The target was a tail assembly chaperone from an unclassified Caudoviricetes virus, possibly a single domain of it.

Target sequence: MTMNKTTGQFETADGTVHEGIRIMLQDKLQLERTARIKKWDVQESPFTTTAFLVWHAAKREKITELSFEEFSDQIIDATMDTEGDDSDLAQS

Starting nanobody, numbered sequentially along the chain: EVQLVESGGGLVQAGESLRLSCAASGSDSFPIKMGWYRQPPGKQREGVAAINYQGNTKYAESVKGRFAISKANAKNTVYLQMNSLRPEDTAVYYCKVDDLWGTYWGQGTQVTVSS

Here is the predicted structure of the unmutated complex.
Amino acid sequence: MTMNKTTGQFETADGTVHEGIRIMLQDKLQLERTARIKKWDVQESPFTTTAFLVWHAAKREKITELSFEEFSDQIIDATMDTEGDDSDLAQS
Amino acid sequence: EVQLVESGGGLVQAGESLRLSCAASGSDSFPIKMGWYRQPPGKQREGVAAINYQGNTKYAESVKGRFAISKANAKNTVYLQMNSLRPEDTAVYYCKVDDLWGTYWGQGTQVTVSS
């Protein structure tokens, strides 16, 4: 069995892509706290969950200075992926 | 903790179809990527198909066009539709889930394709 590593990326309106943003345990813990307060259903809110994790990690790494609301209003998209042993597979 | 249960394996004739299911059980999971791997007799485990949480799919070249991966978000379940099966598809098929909180493997289900 292999451990996975979760990374995030986001694209700003001007087409700039920020990638390779490592999602750390502290980002996940803050997601749990925030979701409880805001009453987000993490499992049923994949876009909010993804945006928050990517934003919090980007903020921690000083890649963005935006608040979560500003980030959510201004980015084109945010995604997560895992690093692992699926490199043999091709996009369909 | 998350537990994965595969089902749908069996013995079929070449040219027939099978559908594998993998249900994730356990609280508070958020699958980022789910996939199927297989281990043919006497060979190393190899990747078959993967689907991420946004629905983007990837396939091994040997199964492209014949197999289709899909998921049911509400049930944390991933499926592998296997059409036009060939004897070389014979293997133990394993489900893998890369969840936000960890990586999990199923116990495997045997698929045997006779000529």

All structures and binding outcomes here are predictions from modelled interfaces, not measurements.

## Mutant 1: Y59K

Y59K, in the binder's CDR2, was predicted to be neutral. Like tyrosine, lysine made a main-chain hydrogen bond with target Ala90 and lay against Ser92, suggesting that neither contact required an aromatic ring. The starting sequence remained the working design.

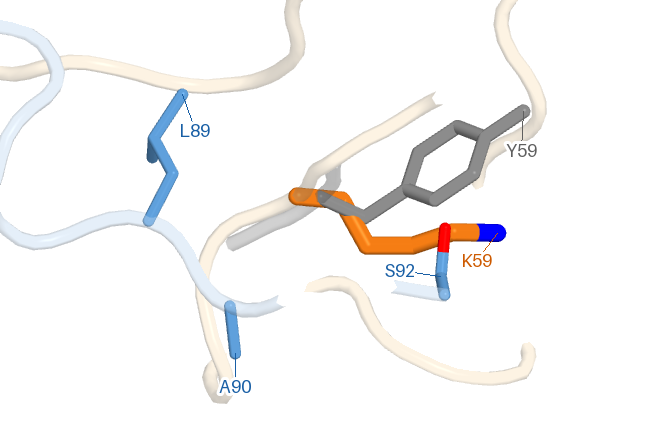
Y59K is shown beside target Leu89, Ala90 and Ser92, with the old side chain gray, the new one orange and target residues blue. Here and below, any dashes link polar atoms that lie close in one sampled model; the text counts only contacts that most of the models share.

## Mutant 2: K96V

The CDR3 change K96V was predicted to be deleterious and was dropped. Binder Lys96 had only grazed target Asp85, although its positive charge may have complemented that acidic loop. The mutant could not be placed reliably on the target, leaving the cause uncertain.

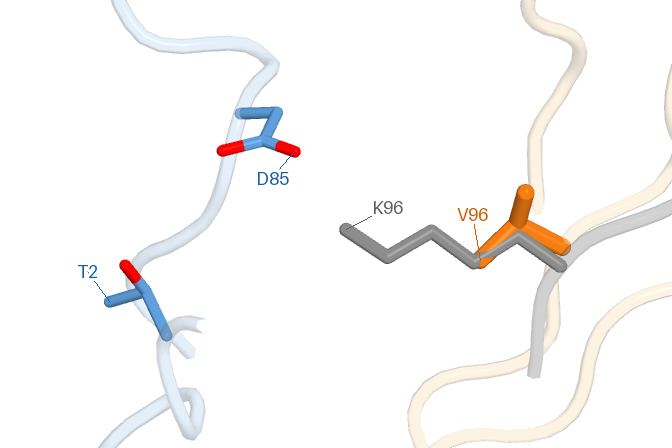
K96V is shown with target Thr2 and Asp85.

## Mutant 3: K96T and D99A

With K96T and D99A together in CDR3, the modelled interface deteriorated. Binder Thr96 had no consistent partner, while Ala99 formed a backbone hydrogen bond to target Asn4, which the aspartate had merely brushed. Binder Phe30 reached target Met80, but Trp101 lost target Glu32. Removing the lysine was again a plausible cause, though the changes were not separated. Neither was kept.

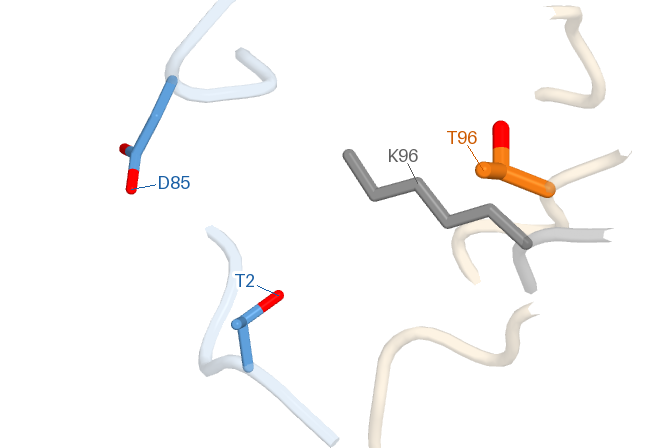
K96T is shown with target Thr2 and Asp85.

## Mutant 4: Q54R

Predicted affinity increased with Q54R in CDR2. The glutamine had scarcely reached target Asp77 and Thr79. Arginine, longer and positively charged, formed a salt bridge with Asp77, hydrogen-bonded to the Ala78 backbone and rested against Phe47, which probably explained the gain. Elsewhere, binder Phe30 met target Met80, and the backbones of binder Asp99 and Gly102 bonded to target Asn4. This mutant became the working design.

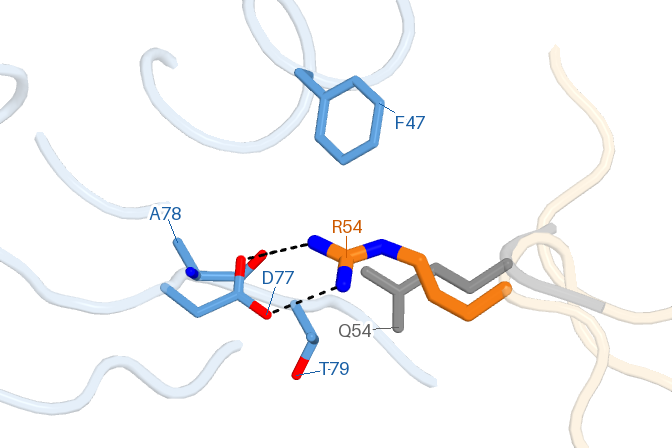
Q54R is shown with target Phe47, Asp77, Ala78 and Thr79.

## Mutant 5: D28S and Y59F

Combining D28S in CDR1 with Y59F in CDR2 was predicted to be advantageous, and both were carried forward. Binder Ser28 stayed at the fringe of target Gln43, as the aspartate had, and Phe59 preserved the tyrosine's contacts with target Ala90 and Ser92. Binder Lys64 settled against Ala90, while Ser29 lost its backbone bond to Gln43. These small shifts did not clearly explain the gain, and neither change could be credited alone.

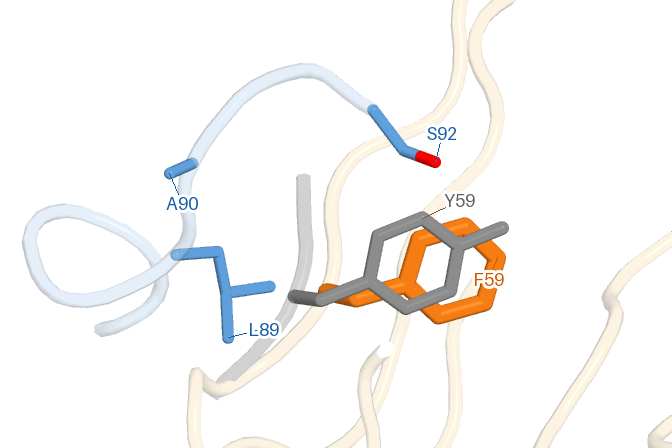
Y59F is shown with target Leu89, Ala90 and Ser92.

## Mutant 6: T57S and K96H

The pair T57S and K96H was predicted to be damaging. In CDR2, Ser57 retained the threonine's main-chain bond with target Ser92. In the working design, binder Lys96 now formed a salt bridge with target Asp85, whereas the shorter, largely uncharged histidine found no lasting contact. Binder Thr103 also lost its bond to target Asn4. The missing salt bridge seemed the likeliest cause, and both changes were discarded.

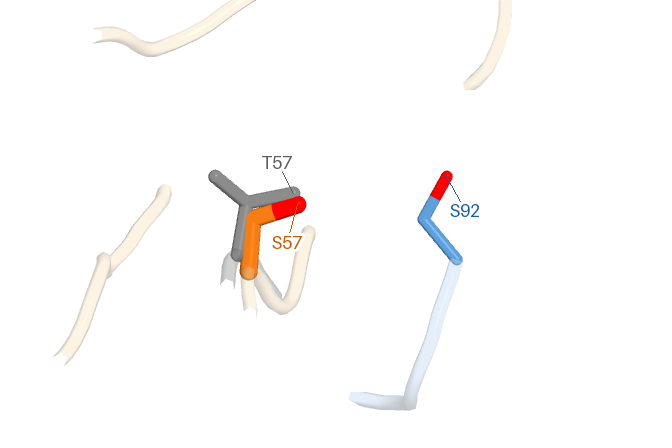
T57S is shown with target Ser92.

## Mutant 7: T103I

T103I, in CDR3, decreased predicted affinity and was not retained. The threonine had paired its backbone with that of target Thr2 and hydrogen-bonded to Asn4. Isoleucine, which lacks a hydroxyl, only leaned against these residues, and binder Lys33 lost its packing with target Asp86. The target's polar N-terminus appeared to favor hydrogen bonds over hydrophobic bulk.

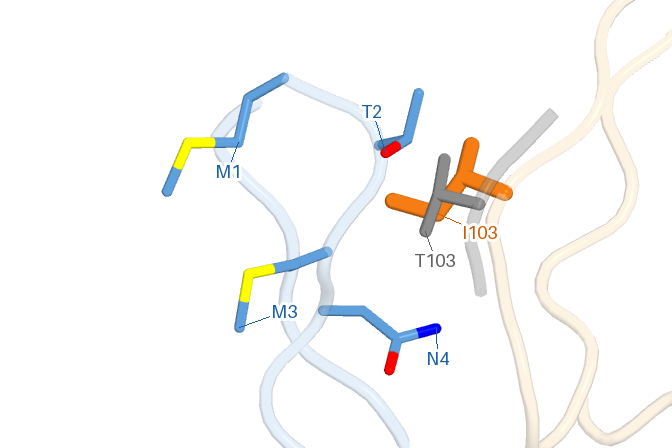
T103I is shown with target Met1, Thr2, Met3 and Asn4.

## Mutant 8: R54L

The modelled interface deteriorated with R54L, so arginine stayed. Leucine kept contact with target Phe47 and added Thr79, but gave up the salt bridge to Asp77 and the bond to the Ala78 backbone. Nonpolar contact apparently could not replace those interactions.

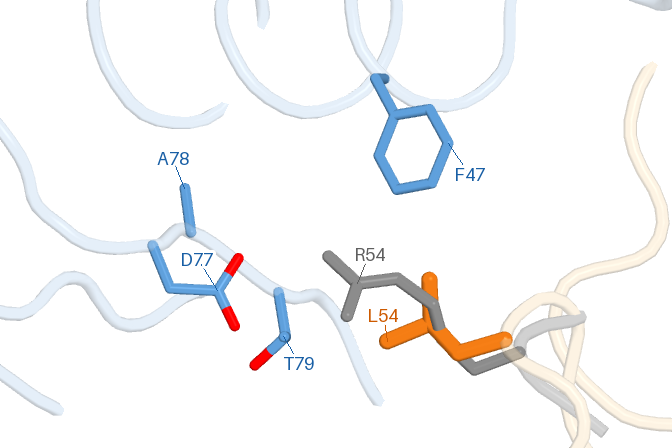
R54L is shown with target Phe47, Asp77, Ala78 and Thr79.

## Mutant 9: T103S

T103S was predicted to be tolerated, leaving the working design unchanged. Serine reproduced both the main-chain pairing with target Thr2 and the hydrogen bond to Asn4. Read alongside the isoleucine mutant, this suggested that the threonine's hydroxyl mattered and its methyl group was dispensable.

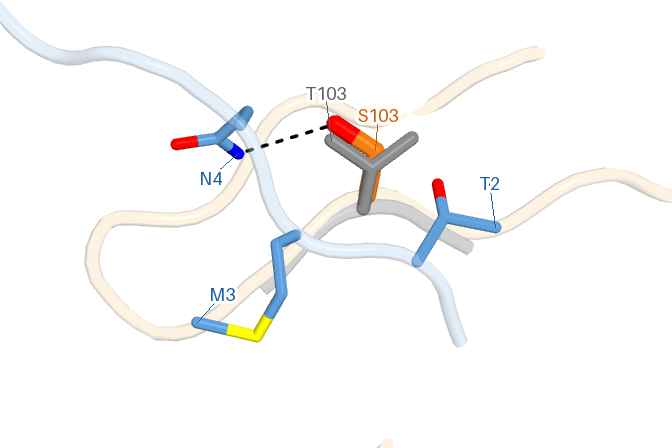
T103S is shown with target Thr2, Met3 and Asn4.

## Mutant 10: F30V and T103L

Predicted affinity decreased sharply with F30V and T103L. In CDR1, Phe30 had nestled among target Val42, Pro46, Thr49 and Met80, but the smaller valine met only Gln43. Binder Leu103 touched target Asn4 without either of the threonine's hydrogen bonds. Among other shifts, binder Tyr53 lost its bond to target Thr50. Either change could have contributed, and neither was adopted.

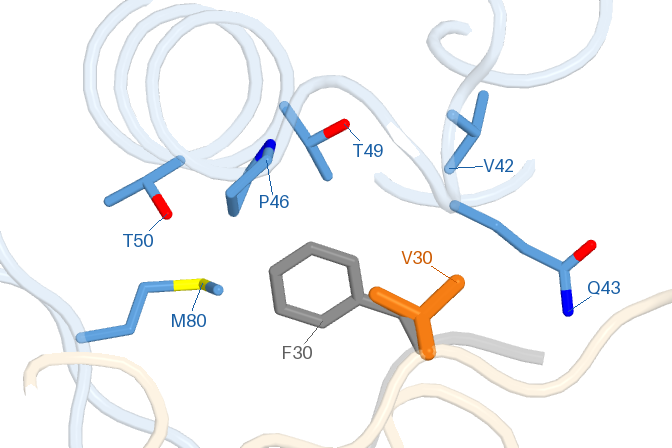
F30V is shown with target Val42, Gln43, Pro46, Thr49, Thr50 and Met80.

## Mutant 11: R54Y

R54Y was predicted to be deleterious and was set aside. Tyrosine preserved the contact with target Phe47 and the bond to the Ala78 backbone, and added Thr79, but offered Asp77 a hydrogen bond in place of a salt bridge. Neighboring binder Tyr53 also lost its hold on target Met80. Since arginine had outperformed glutamine, leucine and tyrosine, positive charge seemed to be its advantage.

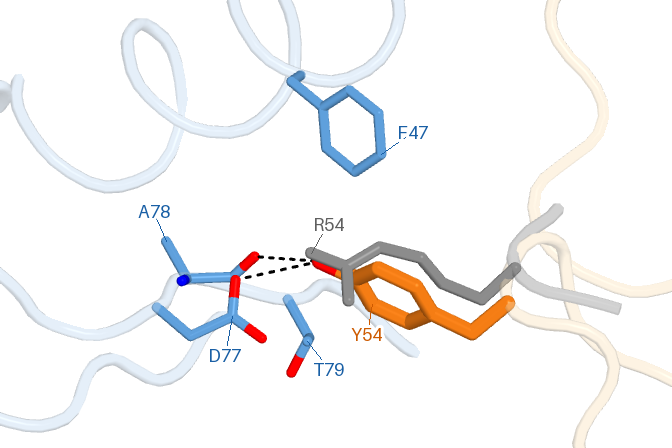
R54Y is shown with target Phe47, Asp77, Ala78 and Thr79.

## Mutant 12: F30A and F59L

With F30A and F59L, the modelled interface deteriorated severely, and both were rejected. Binder Ala30 vacated the largely hydrophobic patch occupied by phenylalanine and hardly reached target Gln43. Binder Leu59 maintained the contacts with target Ala90 and Ser92. Because position 59 had already accepted lysine, the loss of Phe30 was the more probable cause, although it was never tested alone.

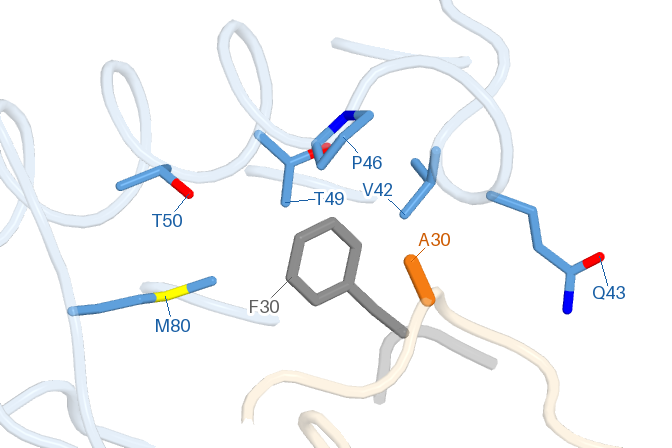
F30A is shown with target Val42, Gln43, Pro46, Thr49, Thr50 and Met80.

## Mutant 13: W101T

The CDR3 change W101T was predicted to be beneficial and entered the working design. The tryptophan had rested on target Lys28, whereas threonine made only a glancing contact with Met1. Binder Pro31 gained contact with target Gln43. The contacts offered no clear explanation, though removing a bulky ring may have let the binder settle more comfortably.

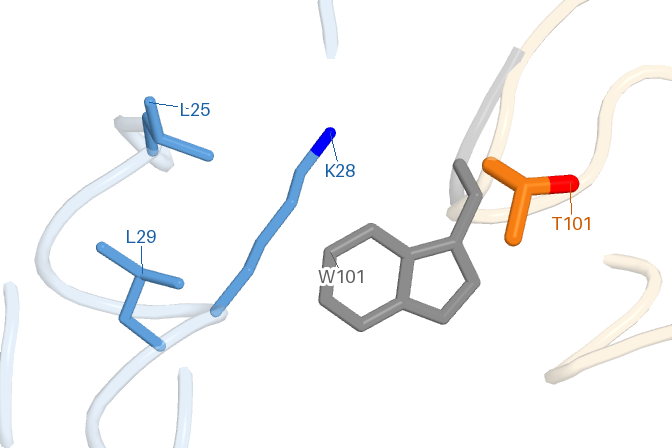
W101T is shown with target Leu25, Lys28 and Leu29.

## Mutant 14: Y53F

Y53F, in CDR2, decreased predicted affinity, so tyrosine was retained. Binder Tyr53 had hydrogen-bonded to target Thr50 and the Met80 backbone while packing against Met80. Phenylalanine lost both bonds and only skimmed that surface, suggesting that the hydroxyl anchored the ring. Binder Pro31 and Asn76 also lost target Gln43, although Arg54 regained a bond to the target Ala78 backbone.

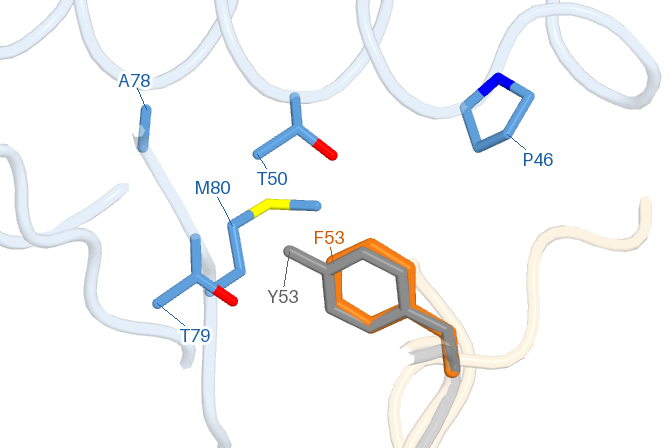
Y53F is shown with target Pro46, Thr50, Ala78, Thr79 and Met80.

## Mutant 15: I32A

The CDR1 change I32A was predicted to be highly damaging and was discarded. Binder Ile32 had lain along target Met80, Asp81 and Thr82, a stretch of strand that alanine was presumably too small to cover. No dependable binding arrangement emerged for the mutant, so this explanation rested on the old contacts alone.

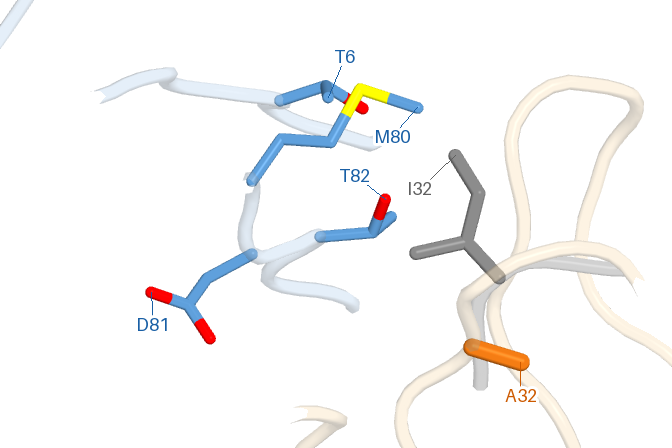
I32A is shown with target Thr6, Met80, Asp81 and Thr82.

## Mutant 16: R54Q and L100F

Together, R54Q and L100F caused a large decrease in predicted affinity. Restoring glutamine removed the salt bridge to target Asp77. In CDR3, Phe100 kept the leucine's backbone bond to target Lys28 and its contact with Leu53, and packed additionally against Lys28, Thr49 and Met80. However, binder Pro31 and Asn76 lost target Gln43, and Lys64 lost target Ala90. The reversion probably accounted for some of the decline, while the effect of phenylalanine remained unresolved. Neither change was kept.

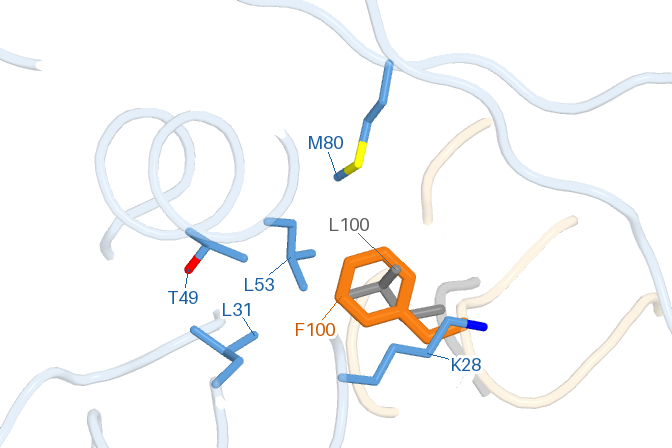
L100F is shown with target Lys28, Leu31, Thr49, Leu53 and Met80.

## The final design

The best design was mutant 13, carrying D28S, Q54R, Y59F and W101T. Its predicted affinity was far higher than that of the starting nanobody, and its interface was modelled with confidence.

Final sequence: EVQLVESGGGLVQAGESLRLSCAASGSSSFPIKMGWYRQPPGKQREGVAAINYRGNTKFAESVKGRFAISKANAKNTVYLQMNSLRPEDTAVYYCKVDDLTGTYWGQGTQVTVSS

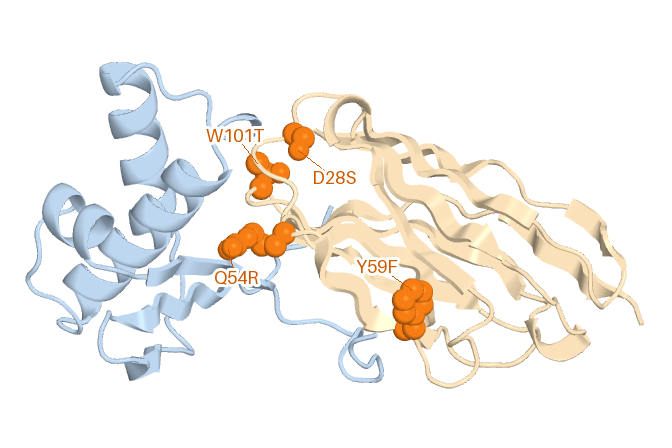
The whole final complex is shown with the target pale blue, the binder pale orange and the side chains that differ from the start as orange spheres.

The predictions favored a hydrophobic center surrounded by polar and charged contacts. At the center, binder Phe30 covered target Val42, Pro46, Thr49 and Met80, Ile32 lined the Met80 to Thr82 strand, and Tyr53 used its hydroxyl to bond with Thr50 and Met80.

The target's acidic residues appeared to call for long, positive side chains: binder Arg54 for Asp77 and Lys96 for Asp85. Binder Lys33 likewise paired with target Asp81 and Asp86, but was never varied. Position 103 suited a small hydroxyl-bearing residue facing target Asn4, position 101 fared better with threonine than tryptophan, and position 59, bonded through its backbone, was permissive.

The models argued against shrinking binder residues 30 or 32, removing the charge at 54 or 96, deleting the hydroxyl at 53, or placing a hydrophobic side chain at 103.